# Mutating a minibinder against a glutaredoxin domain-containing protein

The target was a glutaredoxin domain-containing protein with this sequence: MDVVIYSRRDCLETAVMRDYLTRMGVDFRELAVDGDAGARLAWEDLDGQVTPLLVIDQRRIVRGLDLTRLDQIFGFIGC

The starting binder was: SIITATAKLKSGKIVPLQILRAKDPDGKDVLYISAKADGKALLLTVDLTGRPDASRSEQIELAIAKARSEINNQ

Here is the predicted structure of the unmutated complex.
């Protein structure tokens, strides 16, 4: 499973998403839109108006900090 | 929504805070706090279990106390 967070530095909602996915046992990578031109362009191509923006398996997009949707997607795996 | 505040350390340094109340992955009611010190942002949490009626003012006071505790050990 490929999970990418488009992020900004000093963004509380990004930090919360990072912590949430880590605690759910989800591996992810980050692309900083305020520190990498390639990340900025990719984020803009996804109609990126907010951070965090989460892309799962290069097709499912979660825009902003939507913890309810994170629970639905990743759920309680292996309880 | 995000609440903004500042914490004044014993050194006199002013630390900007951003505060968000939400549920964590275990379903606990928490405060998430970003505390920016020395050019670096720290993510801190305060468990609000047992404080379901915490006012906005109380949430700010808890966040300031948490930031002082964590950063003064820097």
């Amino acid at each position: 499973m490929d999970v990418v967070i488009y992020s900004r530095r000093d963004c509380l909602e990004t930090a919360v998403m990072r912590d949430y996915l880590t605690r759910m046992g989800v591996d992810f990578r980050e692309l900083a839109v305020d520190g990498d031109a390639g990340a900025r362009l990719a984020w803009e191509d996804l109609d990126g108006q907010v951070t965090p923006l989460l892309v799962i398996d290069q097709r499912r997009i979660v825009r902003g900090l939507d913890l309810t949707r994170l629970d639905q997607i990743f759920g309680f795996i292996g309880c | 929504s995000i609440i903004t505040a500042t914490a004044k350390l014993k050194s006199g340094k002013i630390v900007p805070l951003q505060i968000l109340r939400a549920k964590d992955p275990d379903g606990k009611d928490v405060l998430y706090i970003s505390a920016k010190a020395d050019g670096k942002a720290l993510l801190l949490t305060v468990d609000l279990t047992g404080r379901p009626d915490a006012s906005r003012s109380e949430q700010i006071e808890l966040a300031i106390a948490k930031a002082r505790s964590e950063i003064n050990n820097q």

All structures and effects on binding here were computed rather than measured, and they may be mistaken.

## The binder's strands and the loop at position 25

In the first trial, our model suggested that Leu43Arg hindered recognition of the target. Leu43, on the binder's fourth strand, had rested against Ala15 and Asp19 of a target helix. Arginine might have paired with that aspartate, but the variant could not be placed reliably on the target. The site probably suited a compact hydrophobic group better than a long, charged one.

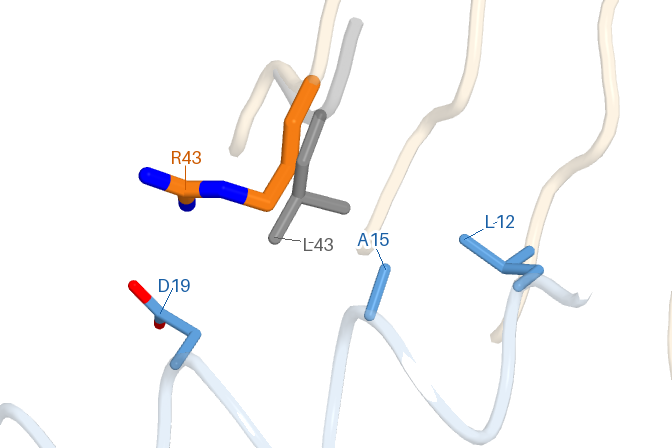
Leu43Arg is shown with target Leu12, Ala15 and Asp19, with the old side chain gray, the new one orange and target residues blue. In every panel, a dashed line is a polar contact in that particular model; some don't hold up in repeat predictions, and the text doesn't count them.

With Leu20Asn in place, the binder appeared in the prediction to underperform the running best, still the starting design. Leu20, on the second strand, had lain against target Leu12, and with asparagine no dependable binding arrangement emerged. A polar amide was presumably a poor substitute in a contact between leucines.

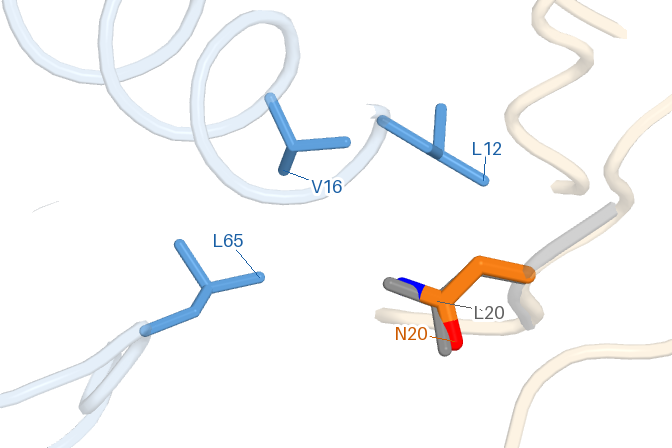
Leu20Asn is shown with target Leu12, Val16 and Leu65, the variant superimposed on the earlier design's pose.

The Pro25Lys variant was expected to bind on par with the running best and was not kept. The loop proline had sat against target Tyr20, Arg23 and Met24, whereas lysine met Tyr20, Leu67 and Asp71 as the binder shifted. Binder Asp24 lost its salt bridge to target Arg23, while binder Leu43 picked up target Val16. Gains and losses seemed to cancel.

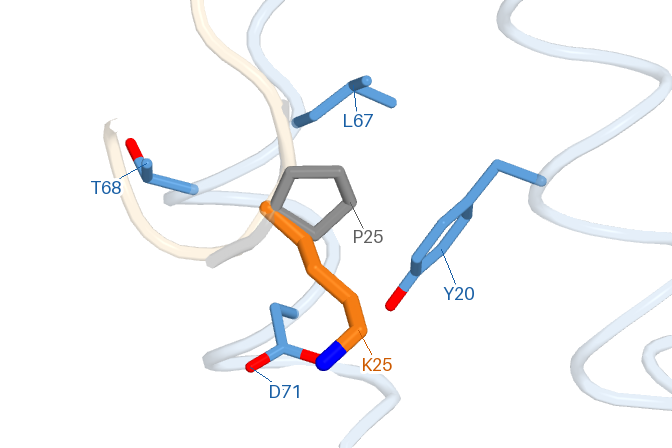
Pro25Lys is shown with target Tyr20, Leu67, Thr68 and Asp71, the old binder superimposed on the new pose.

## Around target Asp10 and Leu12

Ala41Tyr left the design a stronger binder by prediction, and it became the running best. Alanine on the fourth strand had only grazed target Asp10, but tyrosine reached far enough to lie against both Arg9 and Asp10. The surface covered by the ring probably outweighed the loss of the salt bridge between binder Lys36 and target Asp10.

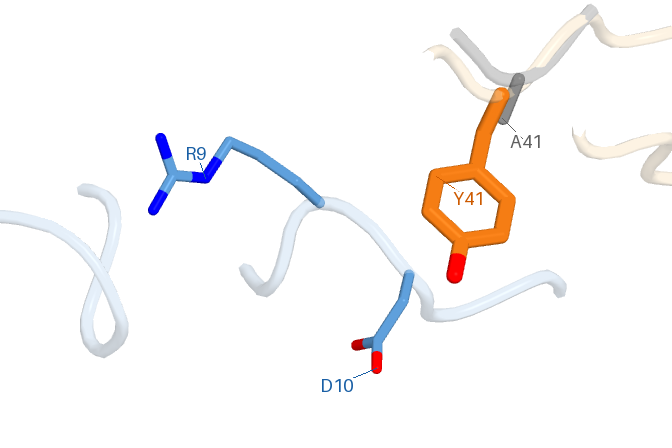
Ala41Tyr is shown beside target Arg9 and Asp10.

With Gln18Thr, the binder's modelled hold on the target loosened, and the mutation was dropped. This second-strand glutamine had hydrogen-bonded to the backbone of target Asp10. Threonine preserved the contact with target Leu12 but lost that bond, likely for lack of reach. Binder Ile2 also came away from target Leu12, and binder Tyr41 from target Arg9.

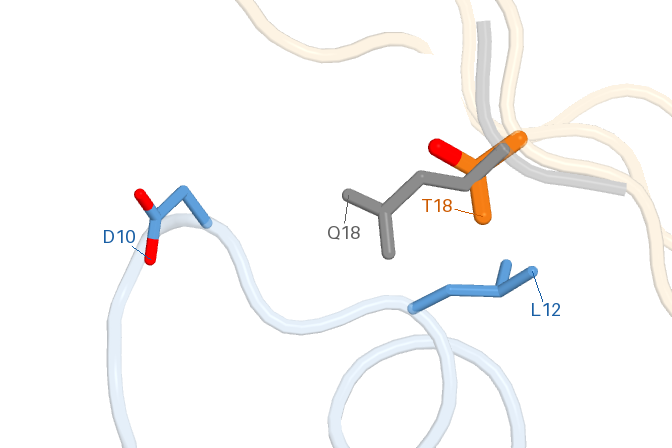
Gln18Thr is shown beside target Asp10 and Leu12.

Predicted affinity improved with Ile33Met, which was carried forward. Both side chains, on the third strand, only brushed target Leu12, so direct contact did not explain the gain. Elsewhere, binder Lys36 recovered its salt bridge to target Asp10 and binder Tyr41 hydrogen-bonded to the backbone of target Cys11, although other contacts went, including binder Gln18's hydrogen bond. The flexible, unbranched methionine may have let the sheet settle differently.

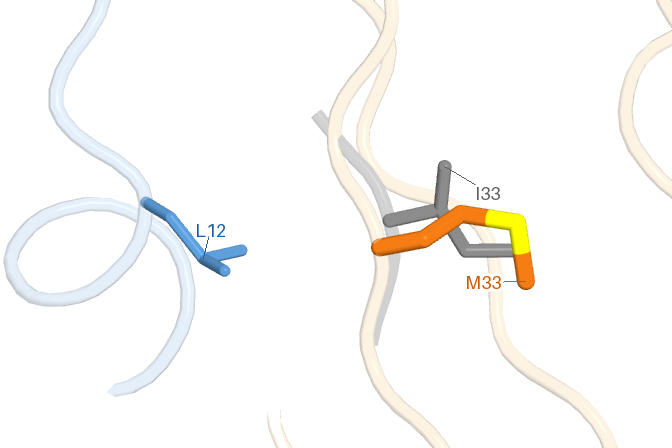
Ile33Met is shown with target Leu12.

Our model suggested that Leu20Ile severely hindered recognition, so leucine stayed. By now binder Leu20 only skimmed target Leu12, Val16 and Leu65. Isoleucine pressed against Leu12 and Glu13, but binder Gln18 lost target Leu12 and binder Lys36 lost target Asp10. Taken with the asparagine result, this implied that the position needed leucine's shape as well as its hydrophobicity.

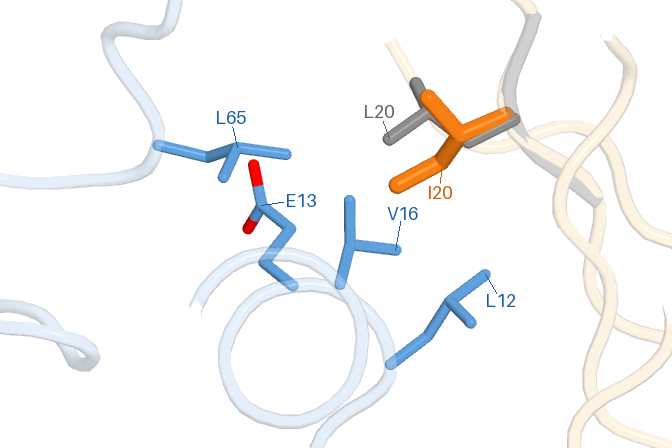
Leu20Ile is shown among target Leu12, Glu13, Val16 and Leu65.

With Ser34Gly in place, the binder was predicted to outbind the running best, and replaced it. Serine on the third strand had contacted target Leu12, which glycine hardly reached. Binder Tyr41 now settled against target Cys11 and Leu12, giving up its hydrogen bond to the Cys11 backbone. Removing a small polar side chain plausibly allowed a closer fit between ring and leucine.

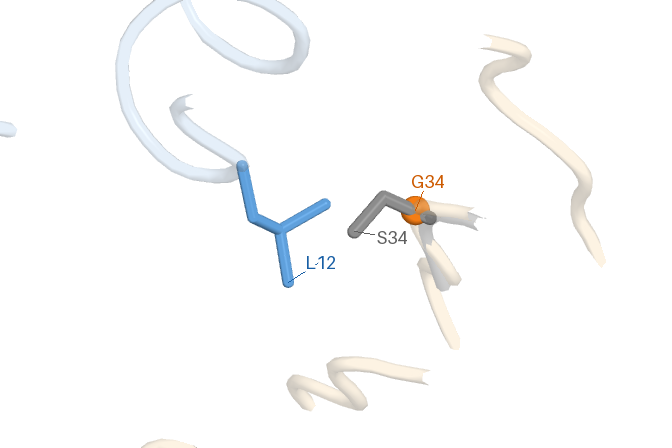
Ser34Gly is shown with target Leu12.

The Gly34Tyr variant was expected to bind far more weakly than the running best, and glycine was retained. Tyrosine hydrogen-bonded to the backbone of target Arg9 and lay against Asp10, Cys11, Leu12 and Ala15. However, binder Lys36 parted from target Asp10, and binder Tyr41 from target Cys11. Since glycine had also beaten serine, bulk here probably cost the neighbours more than it contributed.

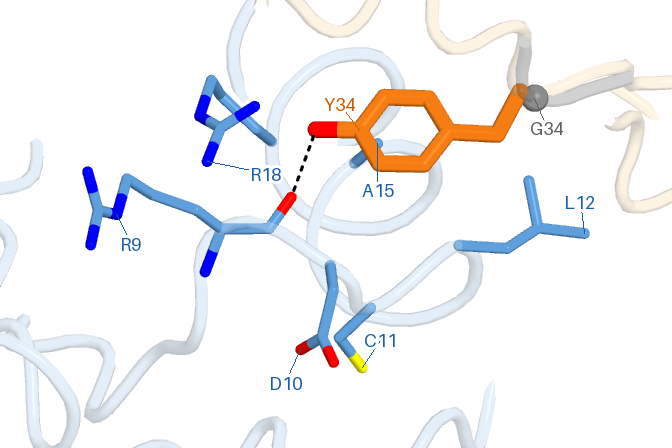
Gly34Tyr is shown among target Arg9, Asp10, Cys11, Leu12, Ala15 and Arg18.

Tyr41Val left the design a much weaker binder in the calculation and was discarded. The tyrosine had covered target Asp10, Cys11 and Leu12 and hydrogen-bonded to the Leu12 backbone. Valine still met Asp10 and Cys11, and its main chain bonded to that of target Arg9, but it lost Leu12. Like alanine, it was apparently too short to span this patch.

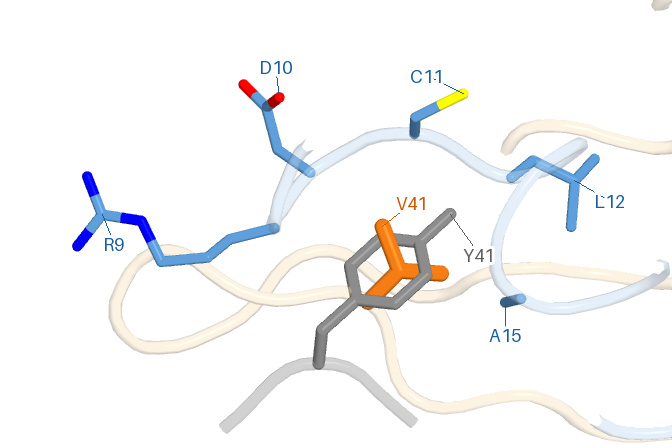
Tyr41Val is shown among target Arg9, Asp10, Cys11, Leu12 and Ala15.

## The Arg23 patch of the target and the polar rim

With Lys23Arg, the computed hold on the target was unchanged, and lysine stayed. Either side chain, on the binder's second strand, made only glancing contact with target Tyr20 and Leu67, so exchanging one positive group for another probably had little to act on.

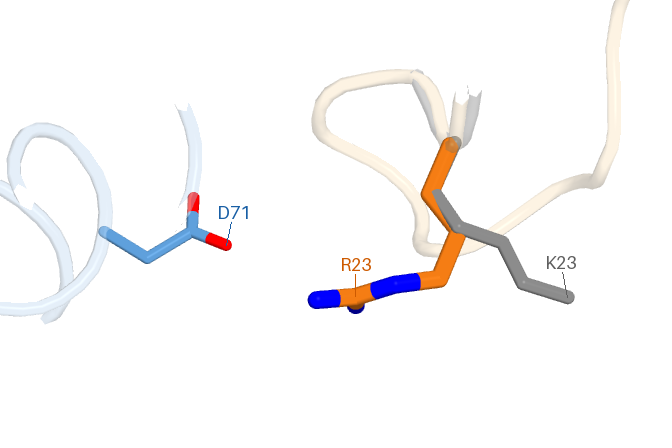
Lys23Arg is shown with target Asp71.

Predicted affinity was compromised by Pro25Arg, so proline remained. Arginine kept contact with target Tyr20 and Met24 but not Arg23, and binder Asp24 and Asp26 both lost their salt bridges to that residue. Charge alone was an unlikely explanation, because lysine had been tolerated here in the starting design. That variant had kept the Asp26 bridge, which may have made the difference.

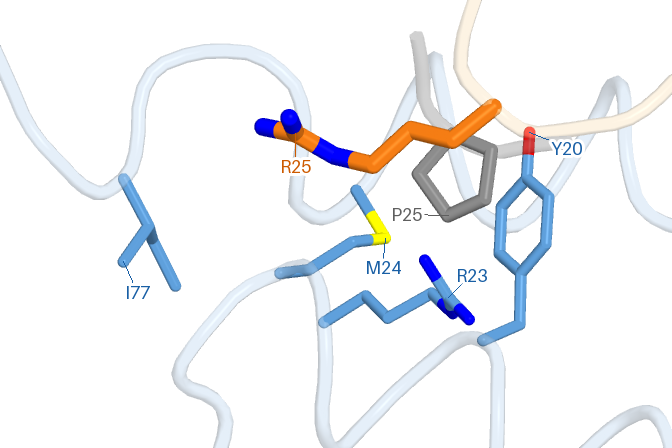
Pro25Arg is shown with target Tyr20, Arg23, Met24 and Ile77.

Our model suggested that Lys36Leu did not affect recognition, and it was not adopted. The third-strand lysine had formed a salt bridge with target Asp10, which leucine scarcely touched, while binder Gln18 gained a hydrogen bond to the backbone of target Leu12. Either that bond compensated or the bridge was worth little, as is common for ion pairs exposed to water.

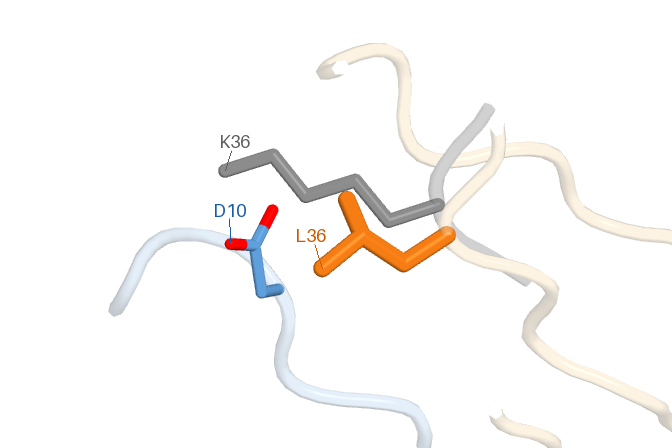
Lys36Leu is shown beside target Asp10.

With Asp24His in place, the modelled binder appeared to fall short of the running best, which stood. Aspartate, at the end of the second strand, had paired with target Arg23, whereas histidine lay against target Leu67. Binder Asp26 lost its salt bridge too, and binder Pro25 exchanged target Arg23 and Met24 for Asp71. As with Pro25Arg, letting go of Arg23 seemed the likely cost.

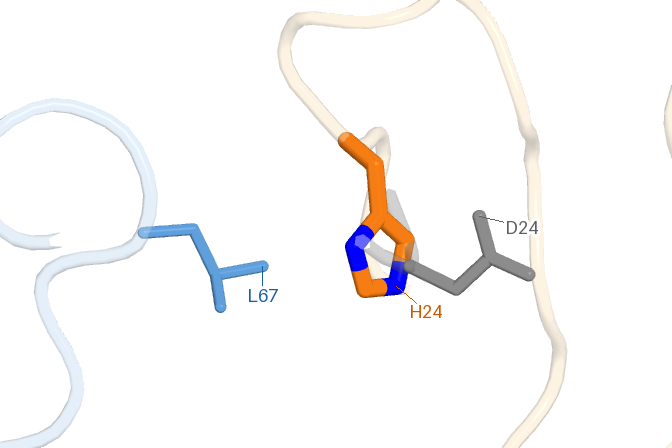
Asp24His is shown with target Leu67, the old binder superimposed on the new pose.

The Lys23Glu variant was expected to bind about as well as the running best and was not taken forward. Glutamate, like lysine, only grazed target Tyr20 and Leu67, though binder Gln18 gained a hydrogen bond to the target's Leu12 backbone. Tolerance of a charge reversal suggested that this position contributed little.

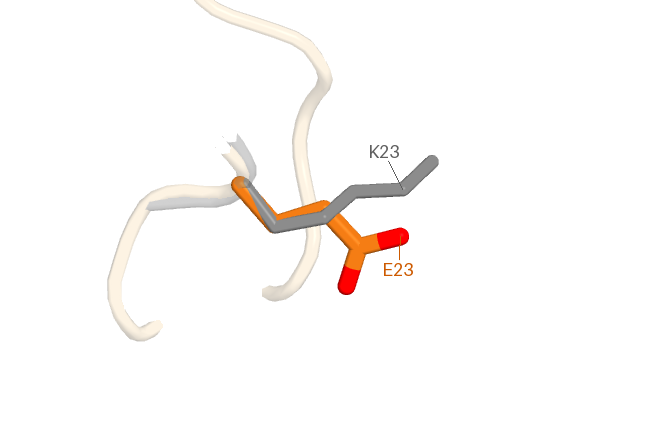
Lys23Glu is shown with no target residue near enough to draw.

Gln18Glu left the design an equally good binder by prediction, so glutamine stayed. Both residues rested against target Leu12. Glutamate has nearly the same shape as glutamine, and since the shorter, branched threonine had fared worse, length seemed to matter more than charge.

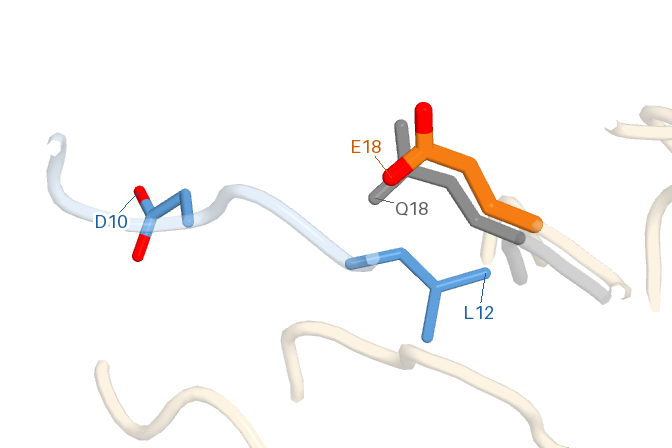
Gln18Glu is shown beside target Asp10 and Leu12.

## The whole interface

The best design combined Ile33Met, Ser34Gly and Ala41Tyr. It was predicted to bind far better than the starting design, through a confidently modelled interface.

Its sequence was: SIITATAKLKSGKIVPLQILRAKDPDGKDVLYMGAKADGKYLLLTVDLTGRPDASRSEQIELAIAKARSEINNQ

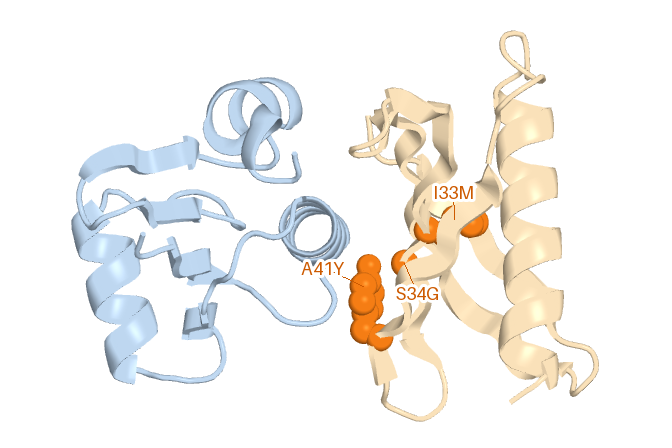
The final complex is shown with the target pale blue, the binder pale orange and side chains that differ from the start as orange spheres.

Along target Asp10, Cys11 and Leu12, the predictions favored a binder with a large aromatic tyrosine at 41, glycine at 34 apparently leaving it room, and a side chain of glutamine's length at 18. They also preferred methionine at 33 and leucine at 20, despite little direct contact. Along the target helix, they favored binder Leu43 against Ala15 and Asp19, and an acidic Asp24–Pro25–Asp26 turn holding target Arg23, with the proline against target Tyr20 and Met24.

Binder positions 23 and 36 tolerated the charge changes tried. The predictions argued against bulk at 34, short side chains at 41 or 18, asparagine or isoleucine at 20, arginine at 43, and mutations in the turn that released target Arg23 altogether.